What a nanobody needs to hold a patch of a bacterial specificity subunit

The surface in question belongs to a bacterial restriction endonuclease subunit S, the part of a type I restriction system that recognizes the DNA sequence. The nanobody covers a helix edge, P62 to Y67, and the neighboring strand, F70 to D75. The patch is mostly greasy, with P62, L66 and F70 exposed, but charges ring it: D36, D75 and D93 are negative, R69 positive.

Target sequence: MVVPEGWEVVRLGDKAEIYRGGSPRPINLFLTTKSDGINWIKIGDVSPKSKFITSTQERIIPEGALYSRFVYQGDFILSNSMSFGRAYILKIDGCIHDGWLTIQKYNECFDTDFLYYTLHSKNILLQY

Starting nanobody: EVQLQESGGGLVQAGGSLRLSCAASGSIISVRVMGWYRQAPGKQREVVAVITSRRKAYYVDSVKGRFTISRDNAKNTVYLQMNSLKPEDTAVYYCNVAAQIGFIRIEWGKGTLVTVSS

The two are predicted to dock like this:
């Protein structure tokens, strides 16, 4: 692969864990308002100007964790089309649907703020 | 191939305690989520607790403060410490897992009976 002039390749696969999200199906059977629910993290829960995800509008019953990807405070999430979207840092735990990717266990190799800046640099290619 | 072996069920007086365990074995790359469910006679099976690979635990309200789920990732084993047991906790308890074996497999144990007498 030819890397364009002024671009760098950053390999994440050796330095962090990267996973796709997943959705319990049909999702409406898993949604809950109960206090024992797990945060269900959707694109609508983020602001384009925000660095962080701090809350969700919906939750899922705990069984949903078997069918989804669980994410933790400090993890990154980003849309599957990262080149057109933003990365966010979680301030909450929860589950993410299959339109998200998550970057986990990166702190051995990356400072959180450094990784955030890197993911938002327009001259960086991410290699998973 | 994922096989689950539950143990620890039995008869106990109300207010007593039991500890359930369930070991997952087979051609397992990793176990993502482990959980406990129960089914009382004449009722639908319900989730009791789930625990993630980094040990974040979730409980239904009816058992919060009395039950503790934990796991040993090296042994692929999940535990349920049940304290302050009540007659309404009487049920067959099942473990289940979401395990990676090339693809994600949801597997259920055969169950262990817990009877709480008044």
């Amino acid at each position: 692969m030819v890397v364009p002039e002024g671009w760098e390749v950053v390999r994440l696969g050796d330095k962090a864990e990267i996973y796709r999200g997943g959705s319990p199906r049909p999702i409406n059977l898993f949604l809950t308002t109960k206090s024992d629910g797990i945060n269900w993290i959707k694109i609508g829960d983020v602001s384009p100007k925000s660095k962080f995800i701090t809350s969700t509008q919906e939750r899922i019953i705990p069984e949903g964790a078997l069918y989804s990807r669980f994410v933790y405070q400090g993890d990154f999430i980003l849309s599957n089309s990262m080149s057109f979207g933003r990365a966010y840092i979680l301030k909450i735990d929860g589950c993410i649907h299959d339109g998200w990717l998550t970057i986990q266990k990166y702190n051995e190799c990356f400072d959180t703020d450094f990784l955030y800046y890197t993911l938002h640099s327009k001259n960086i290619l991410l290699q998973y | 191939e994922v096989q689950l072996q539950e143990s620890g069920g039995g008869l106990v007086q109300a207010g007593g305690s039991l500890r359930l365990s369930c070991a997952a074995s087979g051609s397992i790359i990793s176990v993502r989520v482990m959980g406990w469910y129960r089914q009382a006679p004449g009722k639908q099976r319900e989730v009791v607790a789930v625990i993630t690979s980094r040990r974040k635990a979730y409980y239904v309200d009816s058992v919060k403060g009395r039950f503790t789920i934990s796991r040993d990732n090296a042994k692929n084993t999940v535990y349920l410490q049940m304290n302050s047991l009540k007659p309404e906790d009487t049920a067959v308890y099942y473990c289940n897992v979401a395990a990676q074996i090339g693809f994600i497999r949801i597997e259920w144990g055969k169950g262990t009976l817990v009877t709480v007498s008044s």

Nothing here was made or tested in a lab: the structures are models, and every effect on binding is a prediction. Residues are numbered sequentially along each chain. The starting nanobody is the first parent, and a variant replaces the parent only if its predicted affinity is higher.

What happens if two neighbors in CDR2 change together, T52W and Y58I? Predicted affinity is lower, and the parent stays. In the parent, T52 touches the target's F70 and hydrogen-bonds to Y72, while Y58 lies against I38, P62 and F70. The model can't place the variant reliably, so its new contacts are unknown. Perhaps isoleucine, smaller and not aromatic, covers that greasy patch less well, but the pair can't be separated.

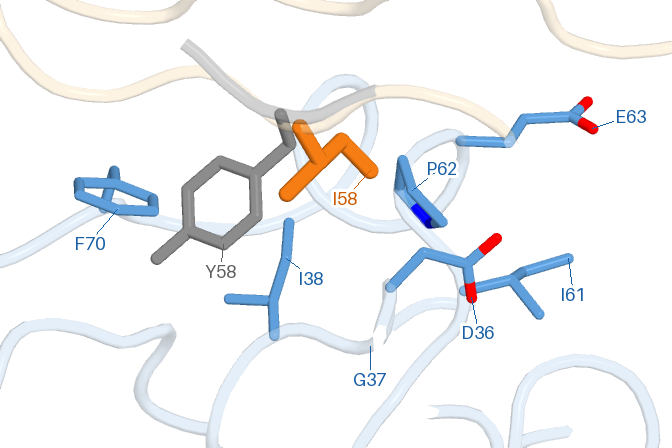
Y58I laid onto the earlier design's pose, with the old side chain in gray, the new one in orange and target residues, including I38, P62 and F70, in blue. Throughout, dashed lines are the polar contacts of just the one model drawn; a bond that most other predictions lack is treated as absent in the text.

Can CDR2 do without a positive charge at its tip, as in R54M? Predicted affinity is far lower, so R54 remains. This arginine forms a salt bridge with the target's D75 and rests on Y72, to which its backbone also hydrogen-bonds. Methionine is long but uncharged, so it can't make that salt bridge, a likely reason for the loss. No dependable pose is predicted for it.

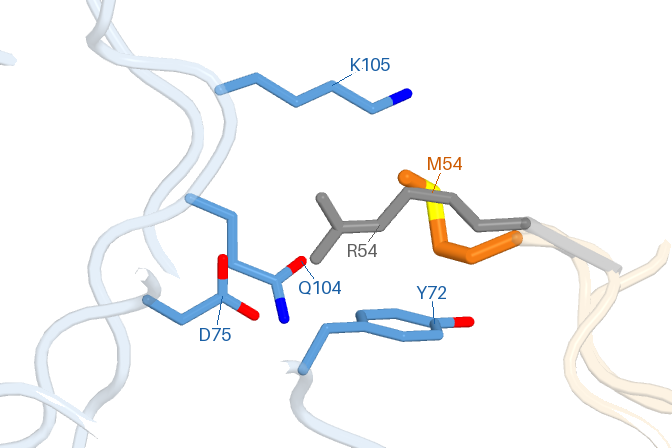
R54M laid onto the earlier design's pose, near target residues Y72, D75, Q104 and K105.

How about a polar ring at the start of CDR2, with two quieter changes: V50H, Y59F and V97L? Predicted affinity falls a long way, and none of the three is kept. V50 sits against the target's P62, while Y59 and V97 (in CDR3) only graze D36 and L66. Histidine is bulkier and more polar than valine, which may suit this spot poorly, but the trial can't say which mutation does the harm.

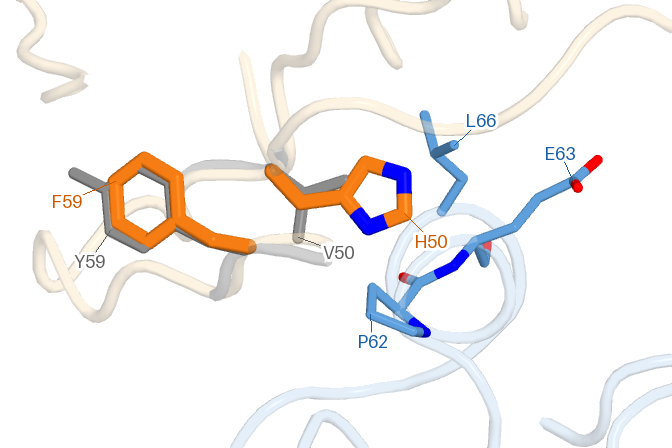
V50H and Y59F laid onto the earlier design's pose, near target residues P62, E63 and L66.

Would a large greasy side chain at the same position, V50W, cover more of the patch? Again predicted affinity is far lower, and the parent is unchanged. This time the mutation stands alone, so the drop belongs to it. Valine's contact is with P62, and tryptophan is much larger; a plausible reading is that there is too little room. The modelled complex is too uncertain to show where the ring goes.

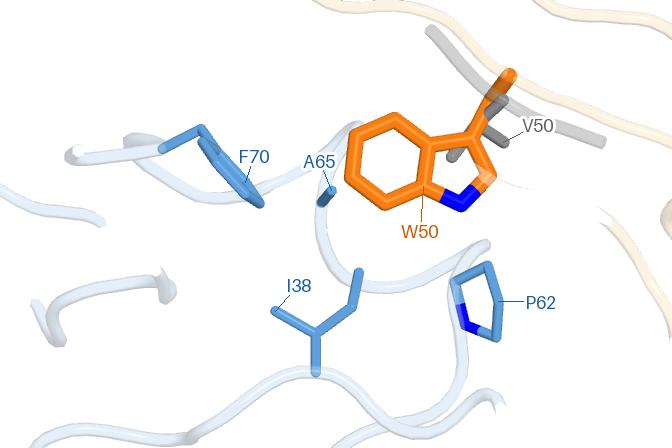
V50W near target residues I38, P62, A65 and F70.

Might an aromatic at position 52 make up for a shorter side chain at position 54, as in T52Y plus R54N? The prediction is a far lower affinity, and both are dropped. The parent's T52 touches F70 and hydrogen-bonds to Y72, and R54 pairs with D75. Asparagine has no charge to offer D75, which probably matters, though tyrosine's share is unresolved.

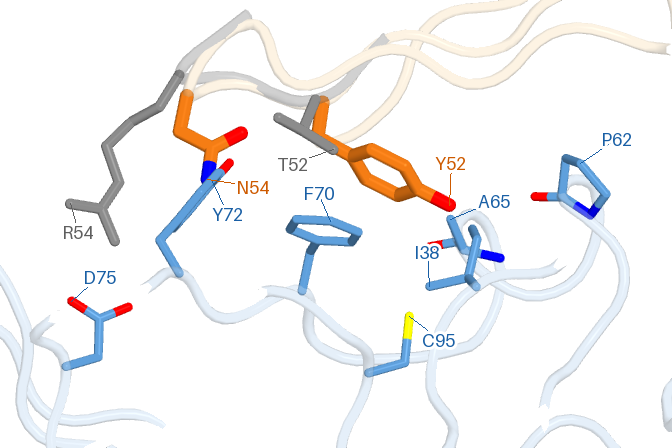
T52Y and R54N laid onto the earlier design's pose, near target residues F70, Y72 and D75.

What if the aromatic is phenylalanine and a second positive charge goes too: T52F, R54N and K56T? This variant also has a far lower predicted affinity, and the parent holds. K56, further along CDR2, touches F70 and forms a salt bridge with D93. The trio removes two positive charges that face target acids, a likely handicap, but it doesn't show what each change costs.

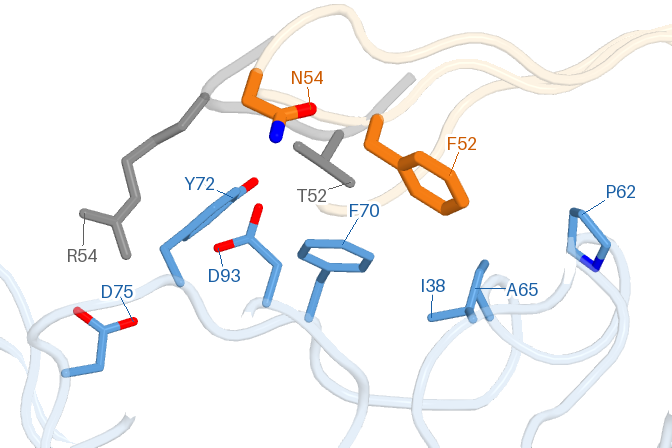
T52F and R54N near target residues F70, Y72, D75 and D93.

Turning to CDR3, what do A98Q and I101L do? Predicted affinity is higher, and this variant becomes the new parent. A98 merely touches L66; the side chain of Q98 hydrogen-bonds to the backbone of L66 and S68. Glutamine's polar end probably helps by meeting backbone groups that alanine can't. Residue 101 has no steady contact before or after, and since the two arrive together, the gain can't be assigned to Q98 alone.

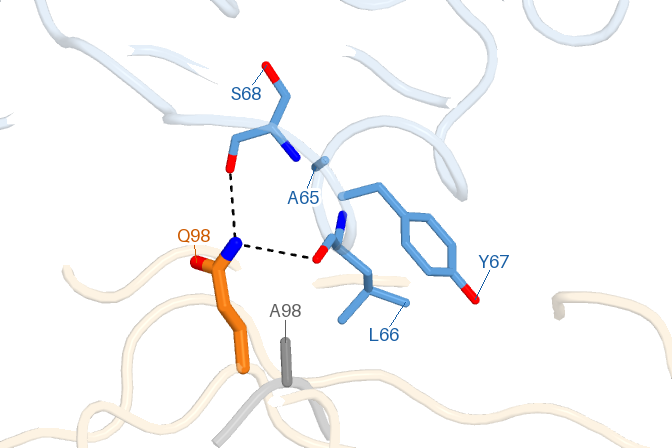
A98Q near target residues A65, L66, Y67 and S68.

With that parent, can an aromatic replace the CDR2 arginine, in R54Y with I104V? Predicted affinity drops far below the parent's, and neither mutation is kept. R54 still rests on Y72 and pairs with D75, whereas I104, in CDR3, only brushes R69. Tyrosine could in principle stack on Y72 but carries no positive charge for D75, which fits the earlier losses at this position. I104V may also contribute.

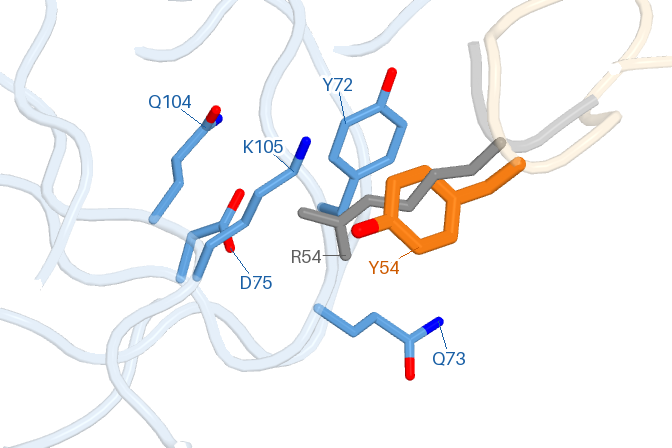
R54Y near target residues Y72, Q73, D75, Q104 and K105.

Do two modest trims, T52S in CDR2 and I106V in CDR3, change anything? Predicted affinity is essentially level, so the parent stays. S52 keeps T52's contacts with F70 and Y72, including the hydrogen bond, and V106 still touches L66 and Y67 as I106 did. Each replacement resembles the original in chemistry, which probably explains the small effect. Elsewhere R32, in CDR1, loses its contacts with Y19.

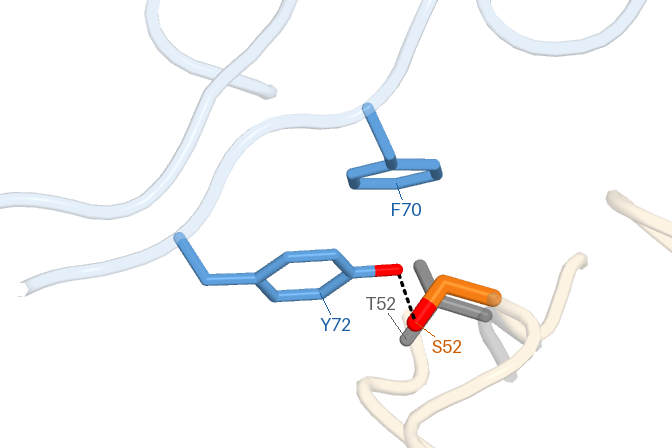
T52S near target residues F70 and Y72.

And if residue 106 becomes polar instead, as in I106N? Predicted affinity is far higher, and N106 joins the parent. It's a single mutation, so the gain is its own. I106 lies against L66 and Y67; N106 keeps to L66, gives up Y67, and its side chain hydrogen-bonds to the backbone of L66. That added hydrogen bond is the likeliest reason. The interface shifts a little too: V47 now touches P62, and R32 lets go of Y19.

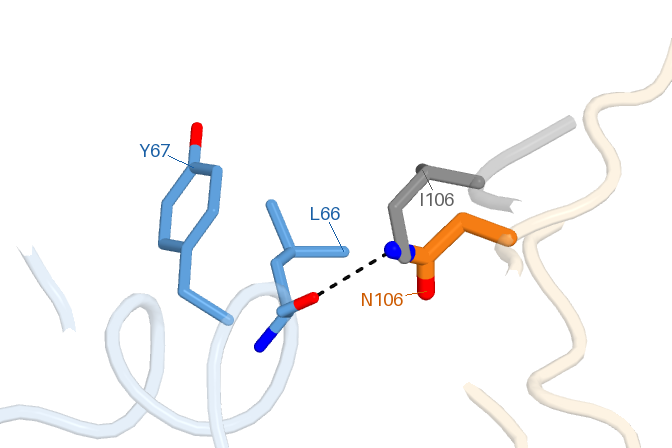
I106N near target residues L66 and Y67.

Does this stronger parent tolerate an aromatic at the start of CDR2, V50Y? No: predicted affinity is far lower, and V50 stays. Valine makes only light contact with P62 here, so little direct contact is at stake. The better guess is size, since tyrosine, like tryptophan before it, is much bulkier than valine. No trustworthy pose is available to confirm this.

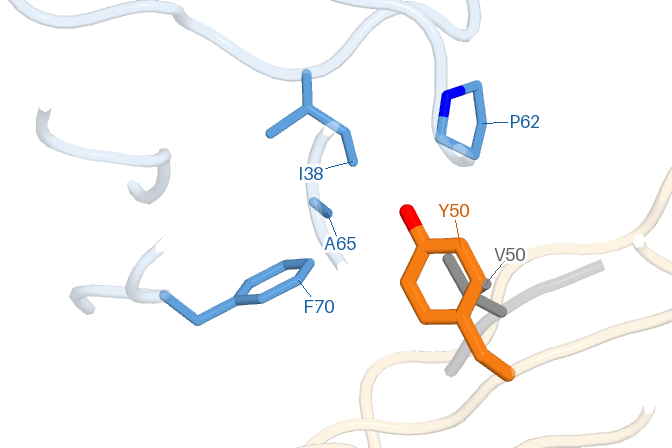
V50Y near target residues I38, P62, A65 and F70.

Could a lysine at position 58, Y58K, reach the acids nearby? Predicted affinity is far lower, and the mutation is discarded. Y58 lies across G37, I38, P62 and F70, a largely greasy surface. Lysine brings a charge and no ring, probably a poor exchange there, even with D36 and D93 in the neighborhood.

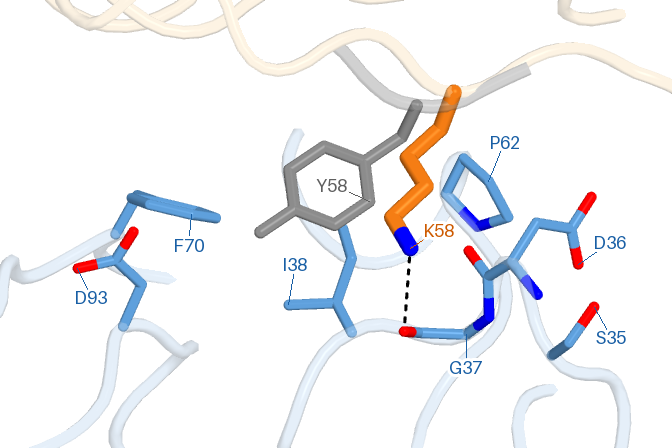
Y58K near target residues D36, G37, I38, P62, F70 and D93.

What follows from three greasier side chains at once, V33I in CDR1, Y58F in CDR2 and G102F in CDR3? Predicted affinity is higher, and all three are carried forward. I33 still touches F70, and F58 keeps every contact of Y58, so the tyrosine's hydroxyl seems dispensable. The largest change is at 102: glycine scarcely meets Y19 and R69, while F102 lies against I18, Y19, R20, L101 and Y128. R32 also gains a salt bridge with D75. F102's new greasy contact probably helps, but the three weren't tried apart.

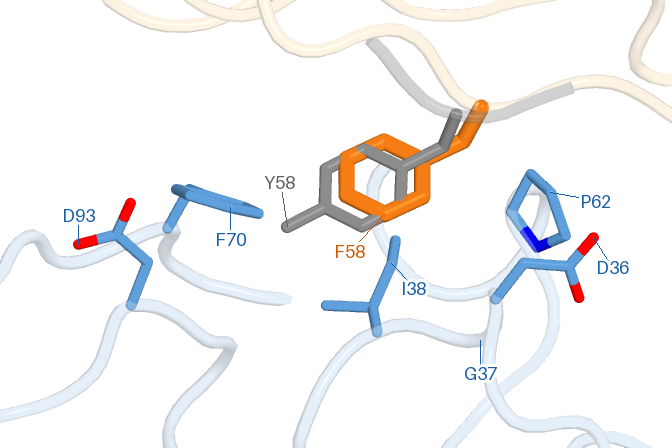
Y58F near target residues G37, I38, P62, F70 and D93.

How do the same regions respond to F58D, F102Y and F103L? Predicted affinity is far lower, and the parent keeps its three phenylalanines. F58 covers G37, I38, P62 and F70, F102 fills the new greasy contact, and F103 touches R20. Aspartate places a negative charge on a greasy patch, the most obvious suspect, but this trial can't clear the other two.

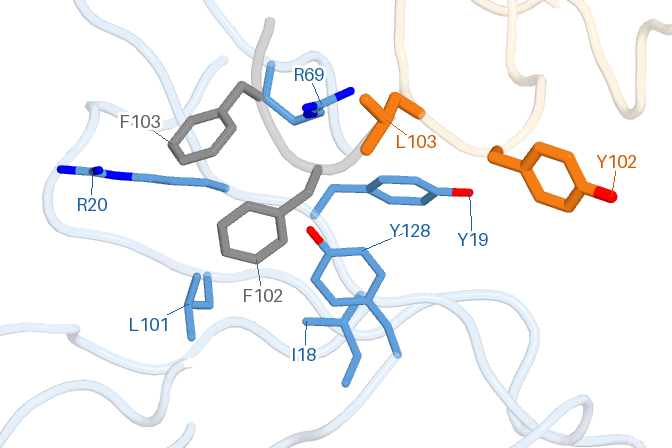
F102Y and F103L laid onto the earlier design's pose, near target residues I18, Y19, R20, R69, L101 and Y128.

Can S53D in CDR2 and Q100L in CDR3 be accepted together? Predicted affinity is lower, and the parent stands. D53 keeps a side-chain hydrogen bond to Y72 but loses the backbone one. L100 still touches Y19, yet the hydrogen bonds of Q100 to R69 and Q104 are gone, as leucine's side chain can't form them. R32 also loses its salt bridge with D75 and ends up near R69, a like charge.

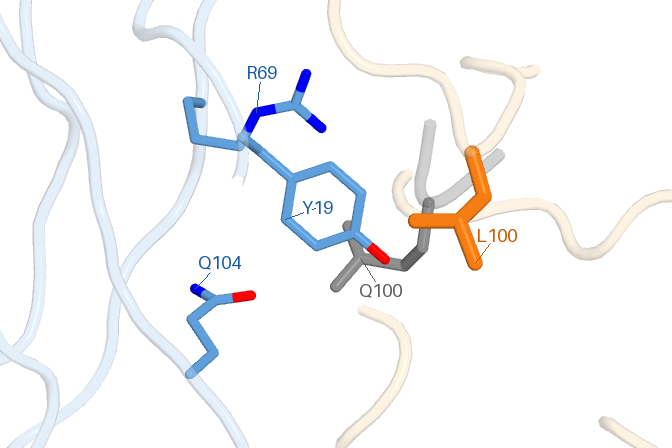
Q100L near target residues Y19, R69 and Q104.

Is Q100L harmful without its partner? It is: alone, it brings a far lower predicted affinity, and Q100 is retained. The lost hydrogen bonds to R69 and Q104 are again the likely cause. Why the single mutation fares worse than the pair isn't explained by the contacts, and S53D's own effect stays open.

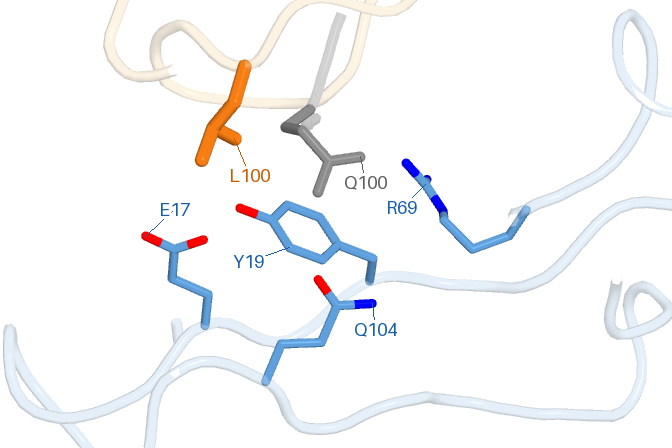
Q100L laid onto the earlier design's pose, near target residues E17, Y19, R69 and Q104.

The best design overall is therefore the parent that carries V33I, Y58F, A98Q, I101L, G102F and I106N, with a predicted affinity far higher than the starting nanobody's.

Final nanobody: EVQLQESGGGLVQAGGSLRLSCAASGSIISVRIMGWYRQAPGKQREVVAVITSRRKAFYVDSVKGRFTISRDNAKNTVYLQMNSLKPEDTAVYYCNVQAQLFFIRNEWGKGTLVTVSS

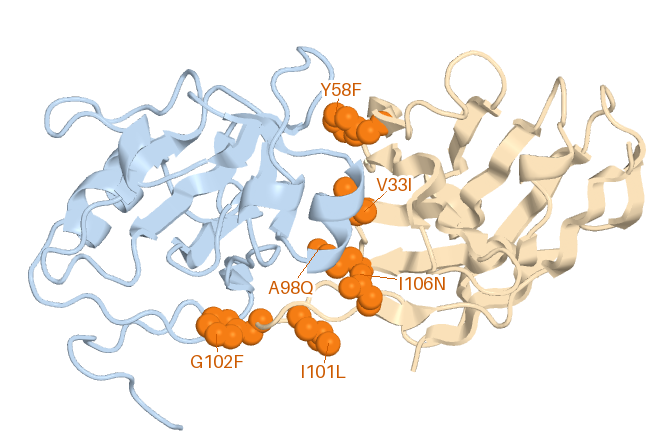
The whole final complex, with the target in pale blue, the binder in pale orange and the side chains that differ from the start as orange spheres.

What do the predictions favor against this target? In CDR2, position 58 wants a flat aromatic over I38, P62 and F70: phenylalanine keeps tyrosine's contacts, lysine fails alone, and isoleucine and aspartate appear only in losing combinations. Position 50 should stay small, since tryptophan and tyrosine each fail on their own. Position 54 favors arginine: methionine fails alone, and asparagine and tyrosine fail in company. In the final model R54 rests on Y72, while R32 pairs with D75, so a positive charge still faces that acid. Position 52 accepts serine in place of threonine, while its aromatic replacements were seen only in losing groups.

In CDR3, polar side chains that reach the target's backbone look valuable. N106 is the clearest case, and Q98 probably adds to it. Q100 should keep its hydrogen bonds to R69 and Q104, so leucine is best avoided there. At 102, a large aromatic against I18, Y19 and L101 looks promising, though its share of the gain was never isolated. Overall, the predictions favor greasy rings on the greasy patch, positive charge facing D75, and hydrogen-bonding side chains along the helix edge.